The target was an EfeO-type cupredoxin-like domain-containing protein: MSKFLRASLLMLSLGVVMPAFAGLPSYDLELKDGALNPSTLEVKAGERFKLNLHNTGKGPVEFESQRLRQEKVLAPGAKSFVVIPPLKKGEYEFFDEFHLPDAKGKIIVQ

The starting binder was an antibody Fv, with heavy (H:) and light (L:) chains each numbered sequentially: VH: EVTLKESGPALVKPTQTLTLTCTFSGFSLTTENMQVGWIRQPPGKALEWLANIRYDDDKNYNPSLKNRLTISKDTSKNQVVLTMTNMDPVDTATYYCARIYRKFPDVWGQGTMVTVSS VL: DIQMTQSPSSLSASVGDRVTITCLASEDIDLALAWYQQKPGKAPKLLIYAASYHESGVPSRFSGSGSGTDYTLTISSLQPEDFATYYCQQSSFDTITFGGGTKVEIK

Folding the sequences together gives this model.
Amino acid sequence: MSKFLRASLLMLSLGVVMPAFAGLPSYDLELKDGALNPSTLEVKAGERFKLNLHNTGKGPVEFESQRLRQEKVLAPGAKSFVVIPPLKKGEYEFFDEFHLPDAKGKIIVQ
Amino acid sequence: EVTLKESGPALVKPTQTLTLTCTFSGFSLTTENMQVGWIRQPPGKALEWLANIRYDDDKNYNPSLKNRLTISKDTSKNQVVLTMTNMDPVDTATYYCARIYRKFPDVWGQGTMVTVSS
Amino acid sequence: DIQMTQSPSSLSASVGDRVTITCLASEDIDLALAWYQQKPGKAPKLLIYAASYHESGVPSRFSGSGSGTDYTLTISSLQPEDFATYYCQQSSFDTITFGGGTKVEIK
């Protein structure tokens, strides 16, 4: 009774806590002087993911989304990332405020 | 070519409501990444942000003053209006409106001095 | 709320001096910082945006640097027209906060 109960409890505790460590789906976003690549990103609903950000341009850029509550300014050459919590199905707009109106994109969650 | 101009009373009595209008030209608050904000400066003191309004009608207020402030826009008139209730002598300041572009106030009006005194 | 601590509050300098003004944010503002110059009786003028980039027409003797919470404005060789008050300002997460100002006076 003791060995199986301890293993079961530990597995349940570890299972609840462990989703943050590894295996996150990862996506890349290049920001270059107003160009967003890709401008449309498709992700699964209900799953956390990592979005890698890379400014390959000569001036400042930004990843900003009101629906995602994300805002990150990047200097030329900078690499960064944001971790996005599980999202409901829908479209989540993002933009680079330094290069509007053209620098717009969206995340399609399905 | 972008200009902003503040208008409103120069003198307000304590407890009264202040209404200030920012009239601007050279840009529009309809479809752009533009914002208009209000900043004040008491005589000899630092700048203090009050509120701003975006082209999509999203509004932000200084948390310490939010219960006293209302900001609105009339895009057909190129105007932004700030209302501040329950004025007190400590609110005596120069009030500026400014365009916020690319996250920062980049073009400022000349400012209007508002004195709160009985 | 993000607090901006600007130092020094005042300084005296001579024409030709190198002047350094610092601004400390209470949390990381991701380069969302600007510097303004204000002369008596005038509205502030934007000098530097996104921590290090010049607004149009700003002399090259003005430079901005920093990251995270620590930011600096440097005037490499002070000119007579540079005697003014300077403010930093952050624009992170839909908030706007100004520093307390630095008055640069002639010695």

Every structure and binding outcome described here was computed rather than measured.

The first trial paired H:Q35T with H:R102N. Predicted binding was weaker than for the starting design, which remained the reference, the best design so far. H:R102 had rested against the target's F98 and hydrogen-bonded to its backbone, while H:Q35 had only grazed E97 (unprefixed residues are the target's). The variant could not be placed reliably. Asparagine may have been too short to stand in for arginine, though either swap could have contributed.

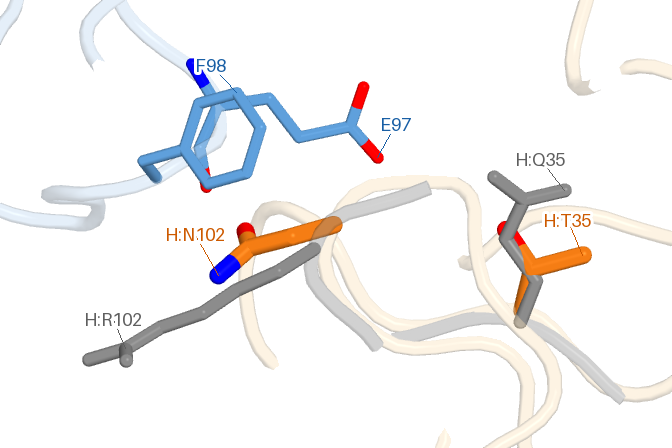
H:R102N and H:Q35T on the earlier pose, with old side chains in gray, new ones in orange, and target E97 and F98 in blue. The close-ups each come from a single predicted structure, whose polar contacts are dashed; the description keeps to bonds found in a majority of the models.

Next came L:Y49F and L:Y53N, and there was reason to expect about the same binding. The framework residue L:49 still brushed P60 but no longer F98. L:N53 stayed against P60 and gave up the tyrosine's contacts with G59 and P76, which suggested that those mattered little. Neither swap was kept.

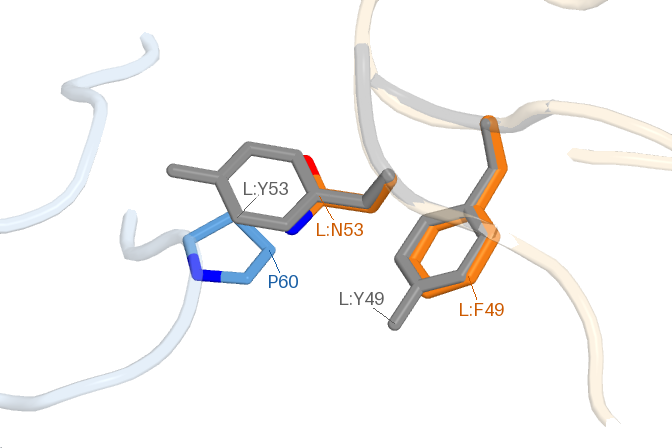
L:Y53N and L:Y49F beside target P60, with the old binder laid onto the new pose.

For H:K103Y with L:D30Q, the computed verdict was less stable binding. H:K103, in CDR-H3, had lain against V73 and F98 and formed salt bridges with E62, E64, E71 and E97, while L:D30 had paired with K72. No trustworthy pose emerged. Each swap removed a charge that complemented the target, a plausible cause of the decline.

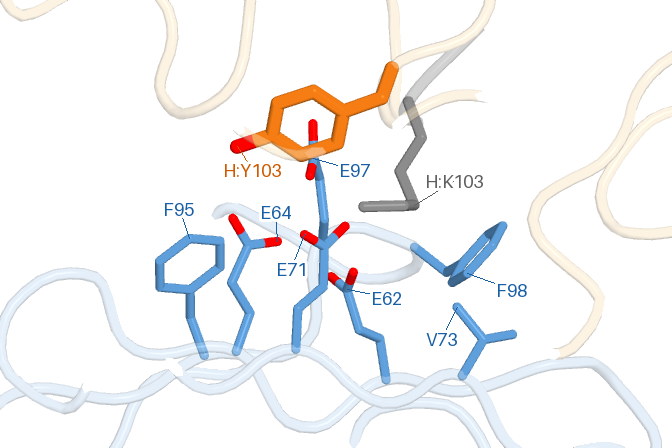
H:K103Y on the earlier pose, among target E62, E64, E71, V73, E97 and F98.

According to the model, H:Y101D with L:S91K likely left binding about the same. Neither residue at H:101 made lasting contact, and lysine at L:91 only skimmed E71, as serine had. L:F93 picked up a contact with R69, but the new charges found no salt-bridge partners, and the reference stood.

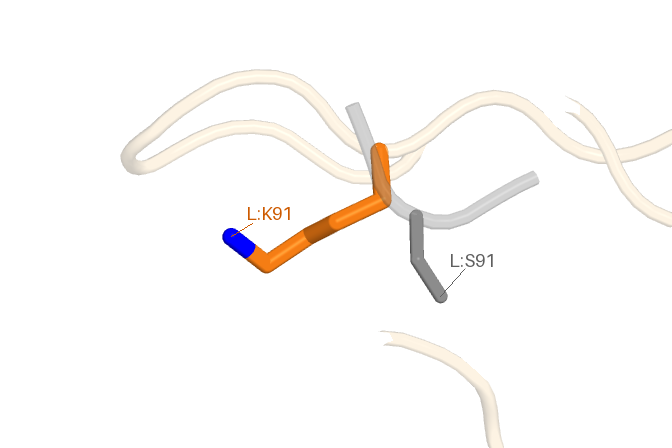
L:S91K, with no target residue near enough to be drawn.

Binding after L:A50E and L:S91A was predicted to be weaker. L:A50, in CDR-L2, had nestled against P60 and F98, whereas L:S91 had hardly reached E71. The variant's placement was uncertain, but a larger, charged glutamate would probably have sat poorly against those nonpolar rings.

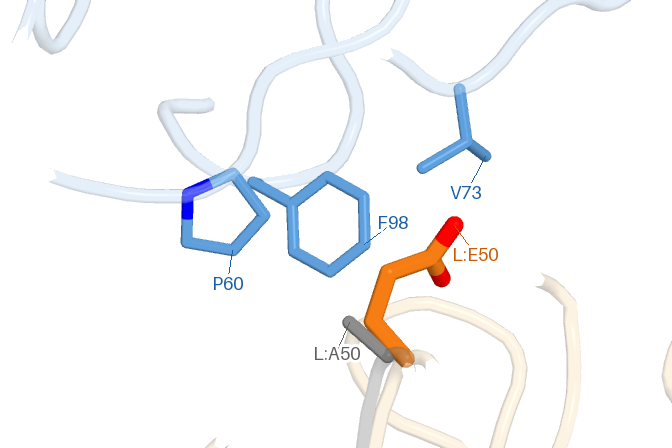
L:A50E on the earlier pose, near target P60, V73 and F98.

The next trial combined H:N33D with L:S91Y and gave reason to expect weaker binding. H:N33, in CDR-H1, had hydrogen-bonded to the backbone of E97 and leaned on L100. Without a dependable pose, the cause stayed open: aspartate may have been repelled by E97, or tyrosine may have crowded the space near E71.

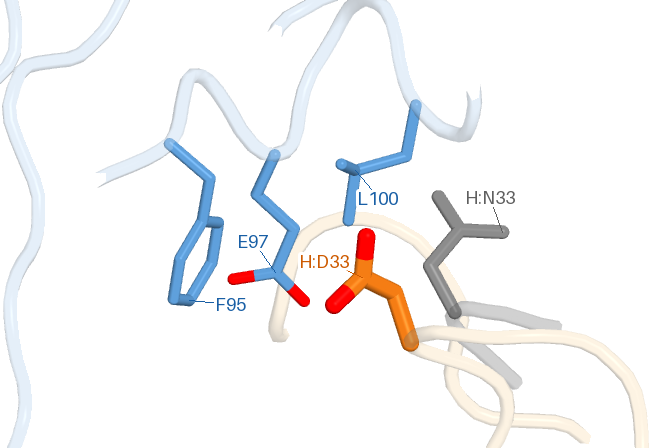
H:N33D on the earlier pose, near target F95, E97 and L100.

H:R102L was tried alone, and the prediction was that it destabilized binding. The model found no convincing pose to replace the one in which arginine had met F98 and its backbone. Leucine generally suits aromatic neighbors, so the position seemed to need arginine's reach or polar tip as well as a greasy surface.

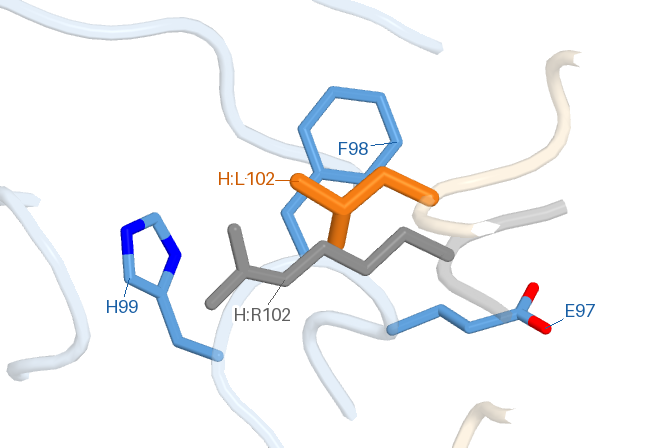
H:R102L with target E97, F98 and H99.

From what the model said, L:S91R with L:S92H likely enhanced binding. Both CDR-L3 serines had only grazed E71. L:H92 did the same, but L:R91 formed a salt bridge with E97, and nearby L:F93 gained contact with Q70. Arginine may have reached an acidic partner that the earlier lysine could not, although its effect was not separated from the histidine's. Both swaps entered the reference.

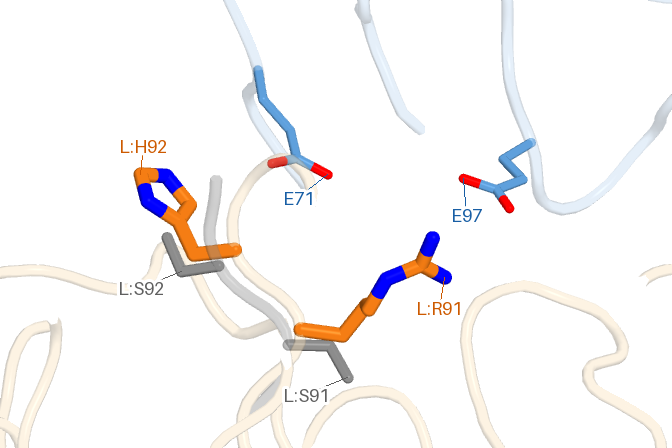
L:S91R and L:S92H with target E71 and E97.

Modelled binding after L:A32K was far stronger. This CDR-L1 alanine had scarcely touched V73. Lysine lay along E71 and V73, formed a salt bridge with E71 and hydrogen-bonded to its backbone. Elsewhere, L:D30 gained packing against V73, while H:E32 eased away from P101 and H:F104 from F98. Lysine apparently suited the spot because its hydrocarbon stem could cover the valine while its charged tip met the glutamate. This variant became the reference.

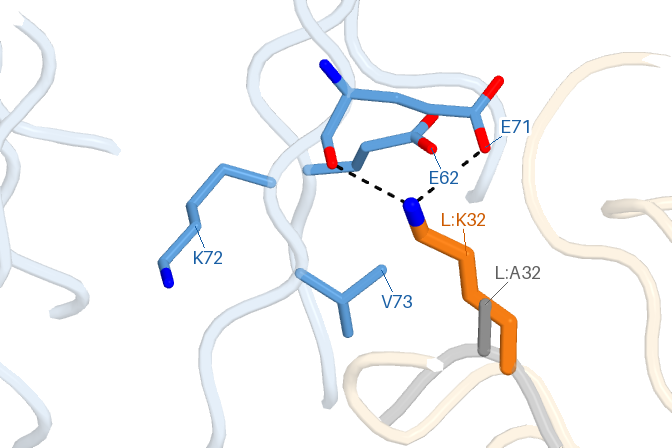
L:A32K with target E62, E71, K72 and V73.

With H:F104L and L:D30G, there was reason to expect stronger binding. H:F104 had by then only brushed F98, and leucine made no steady contact. Glycine gave up the aspartate's packing on K72 and V73 and its hydrogen bond to the V73 backbone, keeping just a faint touch. Meanwhile, L:R91 gained a salt bridge with E62, and H:K103 settled against E64 but lost its bridge to E97. These contacts did not clearly explain the gain, though shedding a negative charge near an acidic surface may have helped. Both swaps were carried forward.

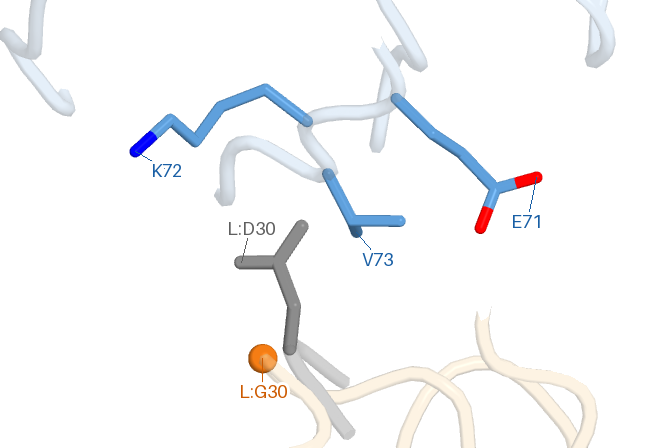
L:D30G with target E71, K72 and V73.

For H:N33I with H:R102G, the computed verdict was a large loss of binding. In the reference, H:N33 had rested on L100 and hydrogen-bonded to its backbone, and H:R102 had covered F98. The variant had no reliable pose. Isoleucine's side chain cannot hydrogen-bond and glycine has none to pack, so either swap could have hurt.

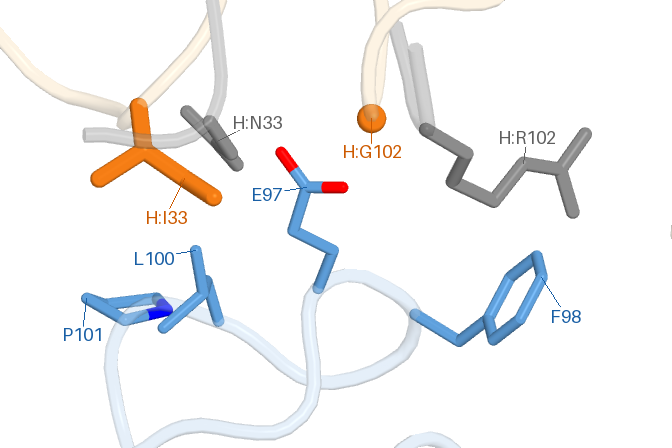
H:N33I and H:R102G with target E97, F98, L100 and P101.

By the model's account, H:K103L likely diminished binding sharply. The lysine had pressed against E64 and E97 and formed salt bridges with E64 and E71, while the leucine variant could not be positioned with confidence. As with the earlier tyrosine, an uncharged side chain probably left these clustered glutamates short of a counter-charge.

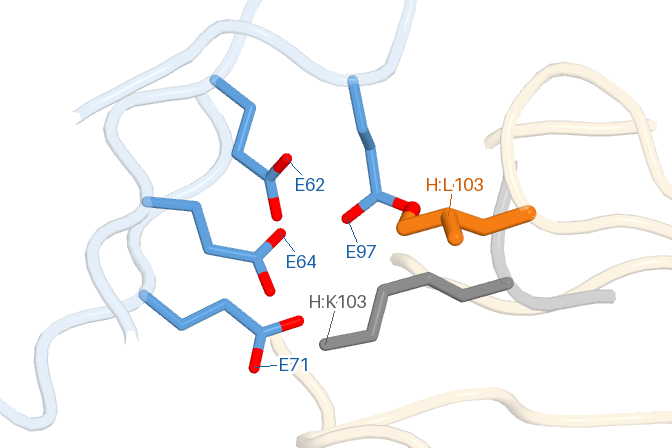
H:K103L with target E62, E64, E71 and E97.

Binding after L:F93L was predicted to be weaker. The residue's backbone hydrogen bond to E71 survived, but its packing against Q70 and E71 disappeared, as did that of H:K103 against E64. The broad aromatic ring seemed to supply a surface that leucine could not match.

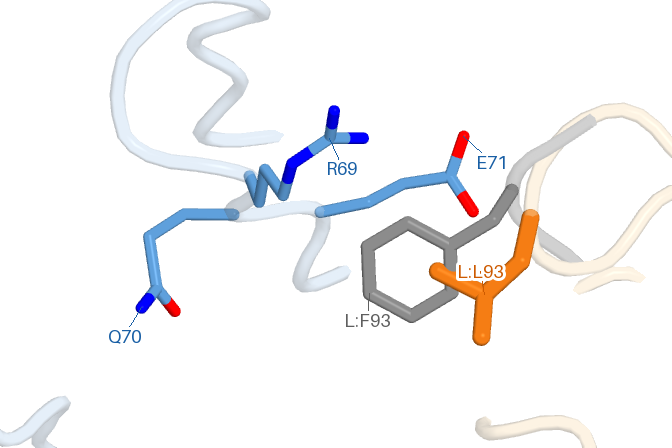
L:F93L with target R69, Q70 and E71.

H:R102G on its own gave reason to expect far weaker binding. Glycine lost the packing on F98 and merely skimmed E97. H:Y101 gained a hydrogen bond to the L100 backbone, L:Y49 met F98, and L:R91 bridged to E97, but these evidently did not compensate. Glycine may also have loosened the loop carrying H:K103.

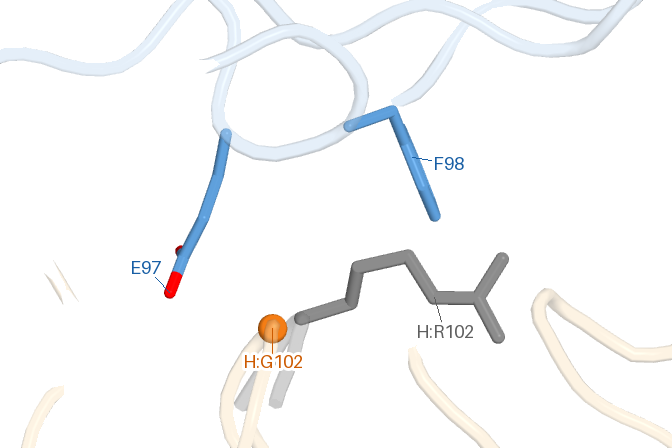
H:R102G with target E97 and F98.

For H:E32W with L:G30E, the prediction was much less stable binding. H:E32 had touched L100 and formed a salt bridge with K104. Tryptophan lay against F95, L100 and K104 without that bridge, and L:E30 only grazed E71 and V73. H:N33 gained contact with F95 and a hydrogen bond to E97, and H:R102 also met E97. The lost charge pair, or the return of an acid at L:30, may have outweighed the added contacts.

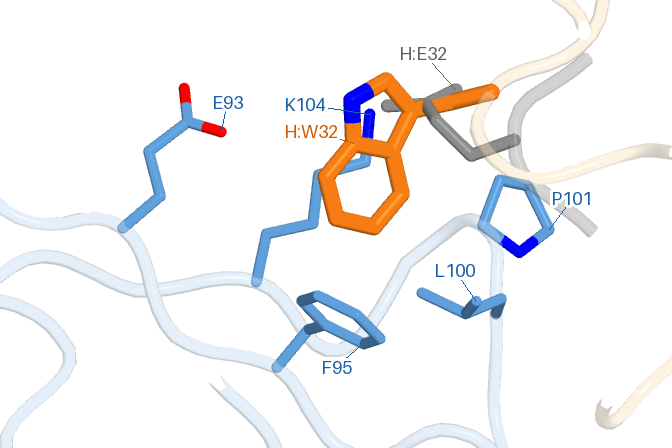
H:E32W with target E93, F95, L100, P101 and K104.

The best design overall carried H:F104L, L:D30G, L:A32K, L:S91R and L:S92H. It had a confidently modelled interface and was predicted to bind far better than the start: VH: EVTLKESGPALVKPTQTLTLTCTFSGFSLTTENMQVGWIRQPPGKALEWLANIRYDDDKNYNPSLKNRLTISKDTSKNQVVLTMTNMDPVDTATYYCARIYRKLPDVWGQGTMVTVSS VL: DIQMTQSPSSLSASVGDRVTITCLASEDIGLKLAWYQQKPGKAPKLLIYAASYHESGVPSRFSGSGSGTDYTLTISSLQPEDFATYYCQQRHFDTITFGGGTKVEIK

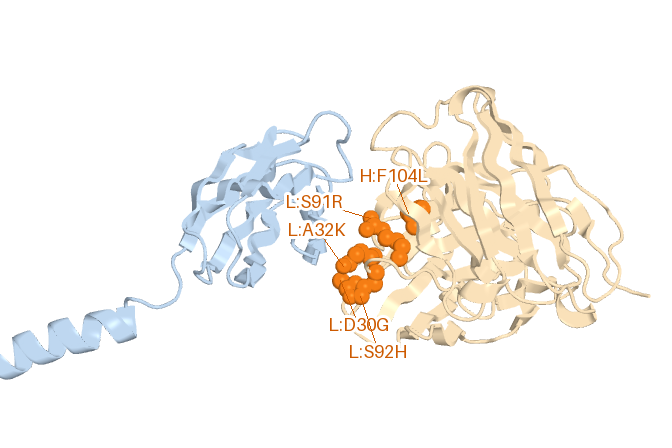
The final complex, with the target in pale blue, the binder in pale orange and side chains that differ from the start as orange spheres.

Above all, the predictions favored long, positively charged side chains that reached the target's acidic patch of E62, E64, E71 and E97. Single swaps supported lysine at H:103 and L:32, while arginine at L:91 was favored in company with L:H92. Around that patch, the model preferred arginine at H:102 against F98 and an aromatic ring at L:93 against Q70 and E71.

Paired swaps gave more tentative support to a small residue at L:50, asparagine at H:33 beside L100, glutamate at H:32 opposite K104, and glycine at L:30 together with leucine at H:104. The predictions argued against shortening H:R102, removing the charge of H:K103 or losing the ring of L:F93, and, less certainly, against placing acids at H:33, L:30 or L:50.